Student: The target is an integrase family protein from Pseudomonas, possibly just one domain of it. How does the starting design, an 80-residue minibinder, sit on it?

Target: MALSDTTVRQVRITGNDYTVGDTDGLALNVTARGGKNWRFRYYWAGVQKRMSLGSYRQISLKEARARRDEARALVAQGINPYEHHKQQRGWNITRLQTSMWSHFPNFP

Starting design: SLSPMEQLMVLYREIMKNVDKLAFGPLEGMMESKEAQDFMEKQDKLGKAGDLEGMIKAYKKFLKFVKKVVEASKDDPDIQ

Structure prediction before any mutation:
Amino acid sequence: MALSDTTVRQVRITGNDYTVGDTDGLALNVTARGGKNWRFRYYWAGVQKRMSLGSYRQISLKEARARRDEARALVAQGINPYEHHKQQRGWNITRLQTSMWSHFPNFP
Amino acid sequence: SLSPMEQLMVLYREIMKNVDKLAFGPLEGMMESKEAQDFMEKQDKLGKAGDLEGMIKAYKKFLKFVKKVVEASKDDPDIQ
């Protein structure tokens, strides 16, 4: 059953972690404190895997679905979406560092 | 007291310490945000102009933003 923006905004804080599913492996994880985090479930080499797609504070339902679809496409191509994103994480860190470093003469 | 360049190095280290706490999803979201894009543009202009005090202000503002992203993503494990 698909989530709606209203449902996501109105999830209850229960004191326990729980999940509310969307379609095609996307789910919203609601933490005991009321944190709302997007997760994507997929199978890889016969093993169930889960990965974060970001927090609801920064990632809308629409964006979470887009990220879910991108990850699904990677799985279909035989590319592990977690490893793909890990490489992108490294690139983003380097990009930020390089931008700041360009203004420091002897930066270590 | 710290020179402007020393203050920038401290702020740089604090920014990267906090960035290192982010998983790939939250980091990607942060890098795509208006706040991060504005920071990179602003600090580049200020650095080219040699405006170290302006850079310190921009770095402080960005550090506050990154800390907010870290807090918002604190309970979001990377992968299980």

Tutor: Its four helices meet a largely hydrophobic stretch of the target that includes Leu96, Met100, Trp101 and Phe104. The binder's second helix lies by target Arg67, His85 and Arg89, and its tail runs along the strand carrying target Arg50 and Ser52. Every structure and effect here comes from computational prediction, not measurement.

Student: How does p.Asp20Pro in the binder look for binding?

Tutor: Poor; predicted binding deteriorates. Asp20, in the first helix, forms a salt bridge and a backbone hydrogen bond with target Arg89. Proline removes the charge and may distort the helix, but the variant cannot be placed reliably, so its contacts are unknown.

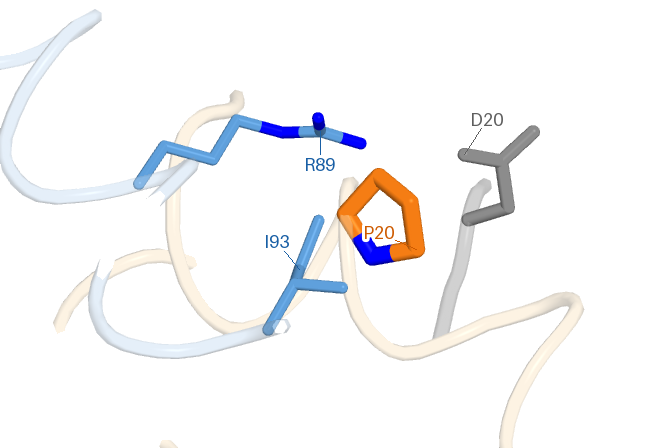
p.Asp20Pro laid onto the earlier pose near target Arg89 and Ile93, with the old side chain gray, the new one orange and target residues blue. The close-ups each come from a single predicted structure, whose polar contacts are dashed; a bond that most other predictions lack is treated as absent in the text.

Student: Would p.Tyr12Arg be a step backward?

Tutor: No, the prediction is more like standing still. Tyr12, also in the first helix, rests against target Met100, Trp101 and Phe107 and hydrogen-bonds to Trp101. Arginine still touches Met100 and Trp101 and bonds to the Gln97 backbone instead, apparently an even trade.

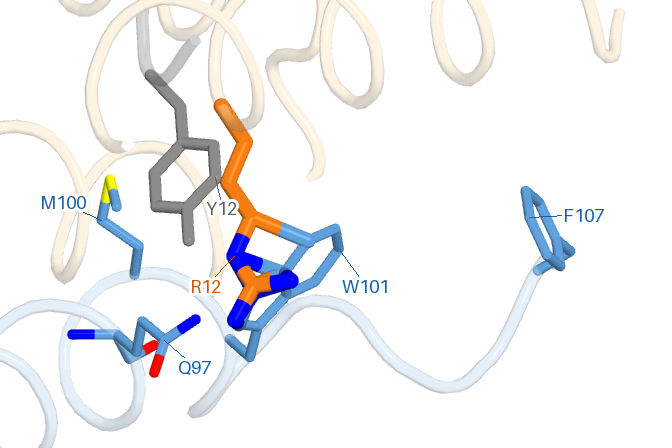
p.Tyr12Arg with target Gln97, Met100, Trp101 and Phe107.

Student: Does binding get worse or better with p.Gly25Tyr?

Tutor: Much better, the prediction says. Gly25, in the second helix, offers only a backbone hydrogen bond to target Arg67. Tyrosine lies against target Leu53, Arg67 and His85, probably filling space that glycine leaves empty. This becomes the best design so far.

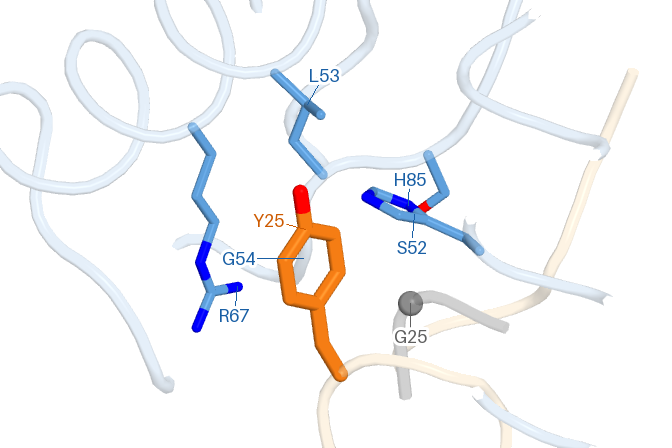
p.Gly25Tyr with target Leu53, Arg67 and His85.

Student: Is p.Asp76Asn deleterious to binding?

Tutor: No, it is predicted to be neutral. Both residues touch target Gly54 from the binder's tail, so the charge seems dispensable. Asp76 stays.

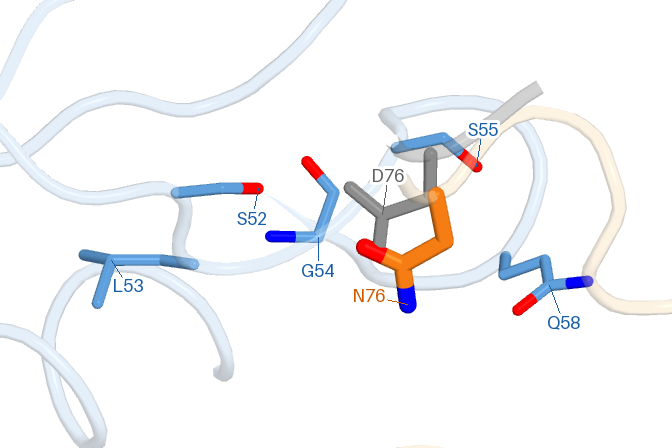
p.Asp76Asn with target Ser52, Gly54 and Ser55.

Student: How does p.Gln43Trp look?

Tutor: Unremarkable, with predicted binding unchanged. Gln43, in the third helix, hydrogen-bonds to the side chain and backbone of target Ser99 and touches Met100. Tryptophan loses the side-chain bond but reaches Phe104, while binder Met40 loses target Leu96. Gains and losses may cancel, and Gln43 stays.

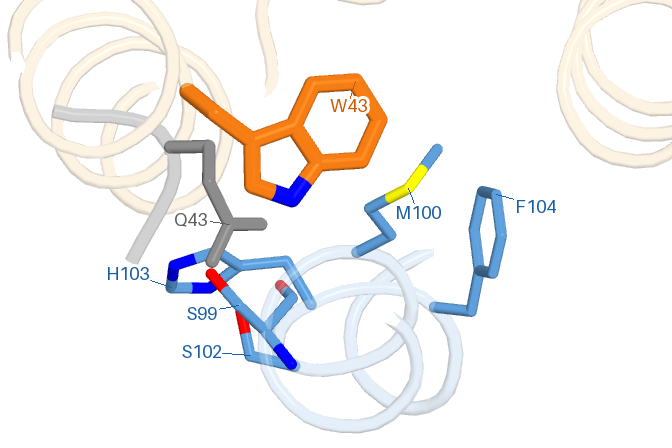
p.Gln43Trp with target Ser99, Met100 and Phe104.

Student: Would p.Leu8Met set the binder back?

Tutor: No, binding is expected to hold steady. Either hydrophobic side chain reaches from the first helix to target Phe104, and Leu8 is retained.

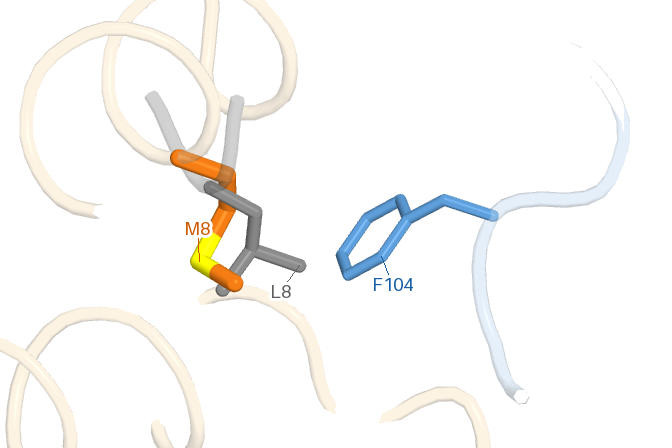
p.Leu8Met with target Phe104.

Student: Is binding worse or better with p.Leu22Met?

Tutor: Most likely neither, by the prediction. This loop residue hydrogen-bonds to target Arg89 through its backbone, which methionine does too. Leu22 remains.

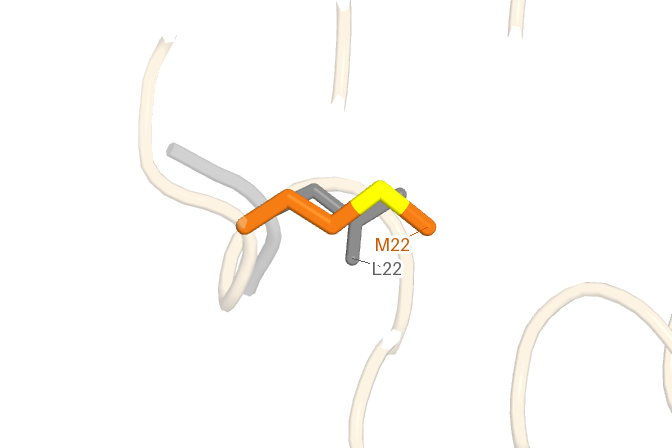
p.Leu22Met, with no target residue close enough to be drawn.

Student: Is p.Gln43Arg deleterious?

Tutor: No, it is computed to be neutral. Arginine exchanges glutamine's bonds to target Ser99 for bonds to the backbone of Arg95 and Leu96, while still touching Ser99. Like glutamine and tryptophan, it can donate a hydrogen bond to the target's backbone, which may explain the tolerance. Gln43 stays.

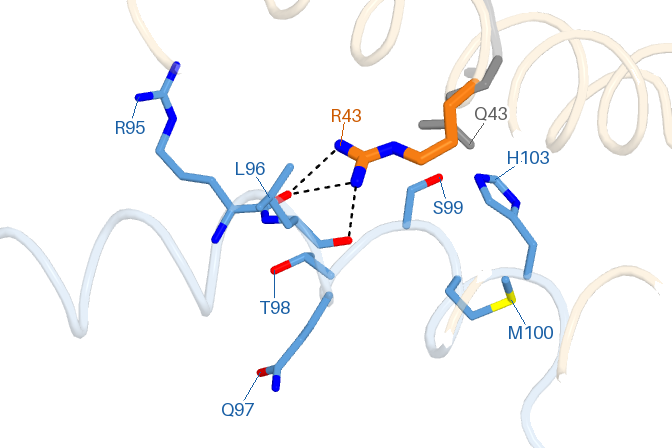
p.Gln43Arg with target Arg95, Leu96 and Ser99.

Student: How does p.Tyr25Asp look for binding?

Tutor: Very poor; predicted binding falls sharply. Aspartate forms a salt bridge with target Arg67 but gives up the ring's contacts with Leu53 and His85. Charge pairing apparently cannot replace that packing, so Tyr25 stays.

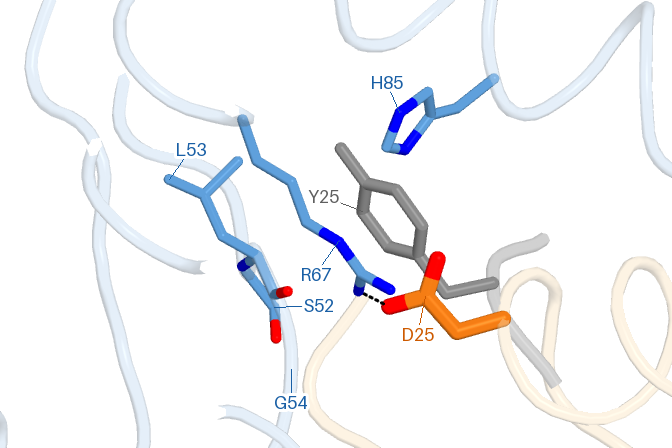
p.Tyr25Asp with target Leu53, Arg67 and His85.

Student: Would p.Tyr12His be a step backward?

Tutor: No, predicted binding stays about level. In the best design so far, Tyr12 touches target Met100, Phe104 and Phe107. The smaller ring swaps Phe104 for Trp101 and seems to serve equally well, so the mutation is not kept.

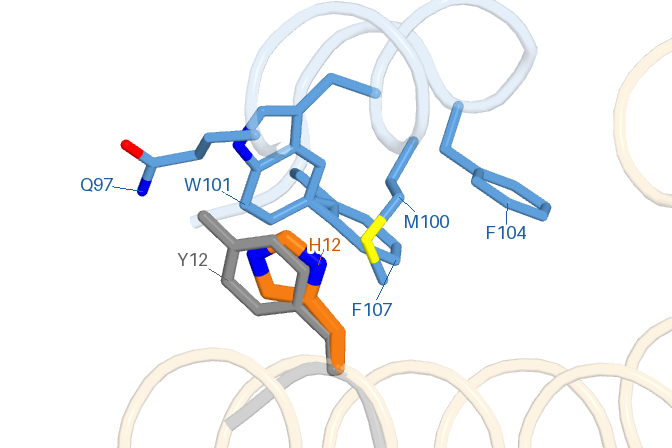
p.Tyr12His with target Met100, Trp101, Phe104 and Phe107.

Student: Does binding get worse or better with p.Tyr59Arg?

Tutor: Better, according to the prediction. Tyr59, in the fourth helix, leans on target Met100. Arginine keeps that contact and adds a hydrogen bond to the Met100 backbone, plausibly because its long side chain can both pack and donate. Binder Tyr12 also gains a bond to target Gln97, which may contribute. Arg59 joins Tyr25 in the best design so far.

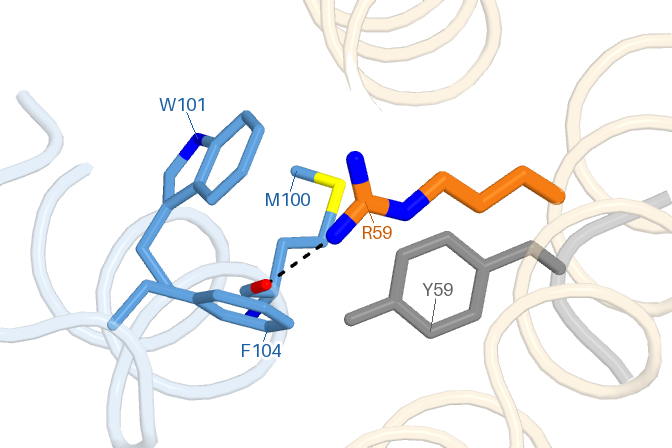
p.Tyr59Arg with target Met100, Trp101 and Phe104.

Student: Is p.Lys48Arg deleterious?

Tutor: No, it is neutral as modelled. Both long, positive side chains touch target His103 from the third helix, and Lys48 is kept.

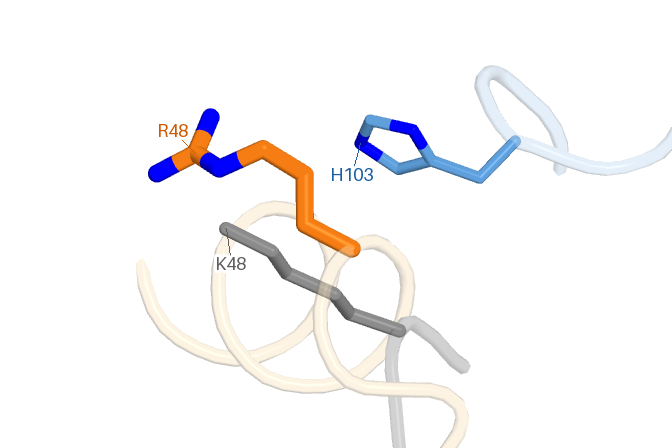
p.Lys48Arg with target His103.

Student: How does p.Tyr25Asn look?

Tutor: Poor; binding is predicted to weaken. Tyr25 now hydrogen-bonds to target His85 as well as lying against it, Leu53 and Arg67. Asparagine bonds to Ser52 and touches Leu53 and Gly54, but loses Arg67 and His85. Like glycine and aspartate, it seems too small to span the site, so Tyr25 stays.

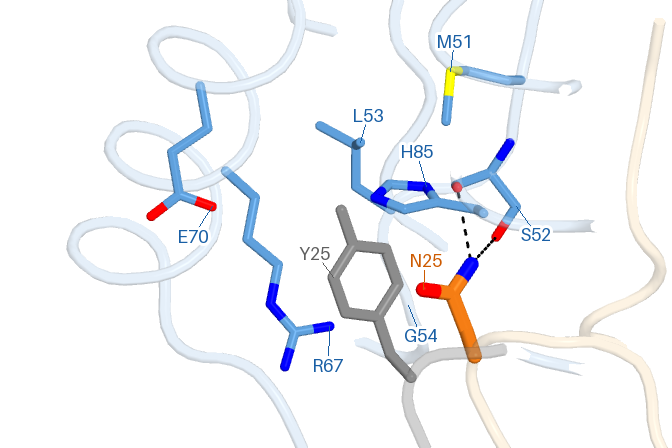
p.Tyr25Asn with target Ser52, Leu53, Gly54, Arg67 and His85.

Student: Would p.Tyr12Asp be a step backward?

Tutor: No, a predicted step forward. Tyr12 currently bonds to target Gln97 and touches Met100 and Trp101. Aspartate lets go of Met100 but hydrogen-bonds to both Gln97 and Trp101, while binder Met5 gains contact with Trp101. A short acceptor may fit these partners better than tyrosine, though arginine and histidine were compared before Arg59 was present. Asp12 enters the best design so far.

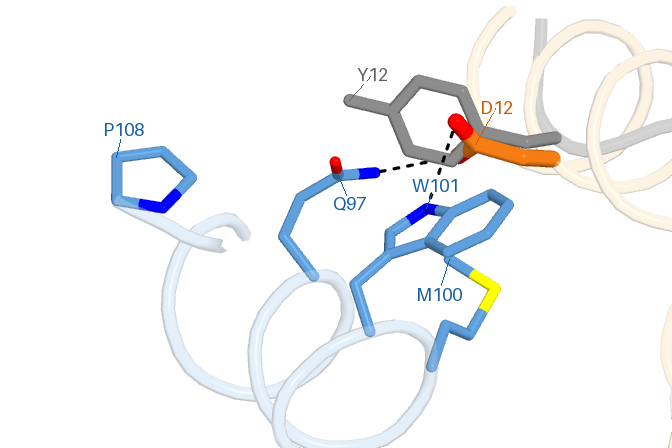
p.Tyr12Asp with target Gln97, Met100 and Trp101.

Student: Is binding worse or better with p.Asp75Trp?

Tutor: Worse, most likely, on the prediction. Asp75, in the tail, forms a salt bridge with target Arg57. Tryptophan still touches that arginine but cannot pair with its charge, which probably explains the loss. Asp75 is retained.

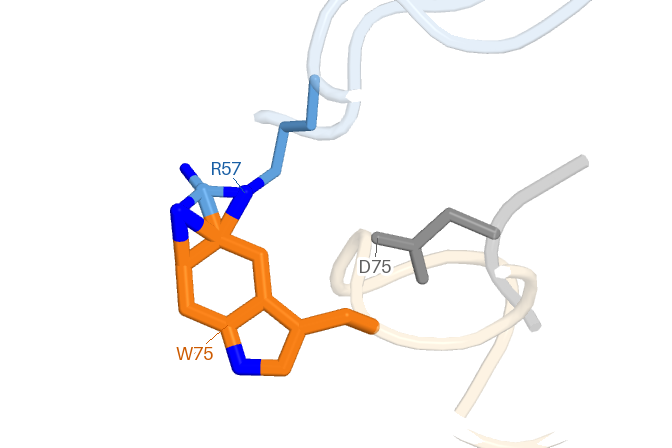
p.Asp75Trp with target Arg57, the old binder laid onto the new pose.

Student: Is p.Met31Pro deleterious?

Tutor: Yes, severely so in the prediction. Met31, in the second helix, lies across target Asn92, Arg95 and Leu96, whereas proline reaches only Asn92. The binder shifts, and its Phe24 loses target Tyr82 and His85. Lost packing and a disturbed helix could both be responsible. Met31 stays.

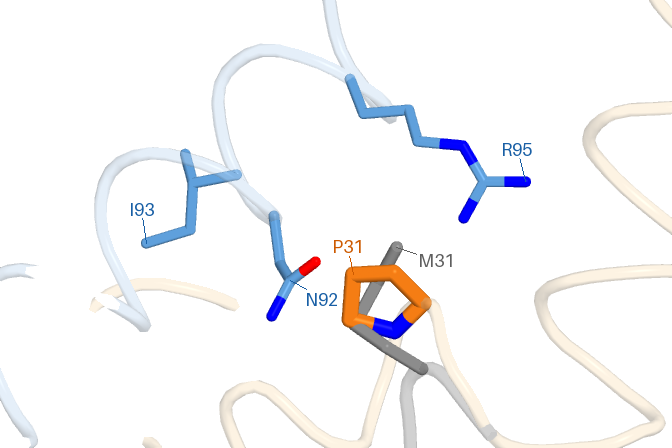
p.Met31Pro with target Asn92, Ile93 and Arg95, the old binder laid onto the new pose.

Student: Which design comes out best overall?

Tutor: The one carrying p.Gly25Tyr, p.Tyr59Arg and p.Tyr12Asp. It is predicted to bind far better than the start, with a confidently modelled interface.

Final design: SLSPMEQLMVLDREIMKNVDKLAFYPLEGMMESKEAQDFMEKQDKLGKAGDLEGMIKARKKFLKFVKKVVEASKDDPDIQ

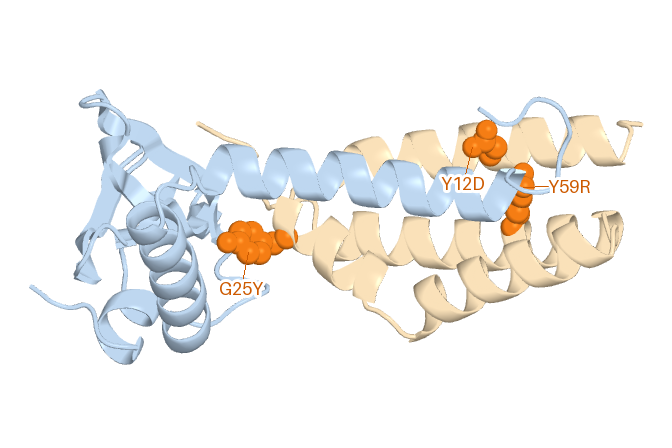
The whole final complex, with the target pale blue, the binder pale orange and side chains that differ from the start as orange spheres.

Student: What does this target want from a binder?

Tutor: The predictions most strongly favor a large aromatic side chain, tyrosine, at binder position 25, against target Leu53, Arg67 and His85. They also favor arginine at 59, bonding to the target's Met100 backbone, and, alongside it, aspartate at 12, bonding to target Gln97 and Trp101. They support keeping binder Asp20 and Asp75 opposite target Arg89 and Arg57, and a long hydrophobic residue at 31 by target Leu96.

Binder positions 8, 22, 43, 48 and 76 tolerate the substitutions tried, with no predicted gain. The predictions argue against small residues at 25, even ones that add polar bonds, against proline at helical positions 20 and 31, and against trading the charge at 75 for bulk.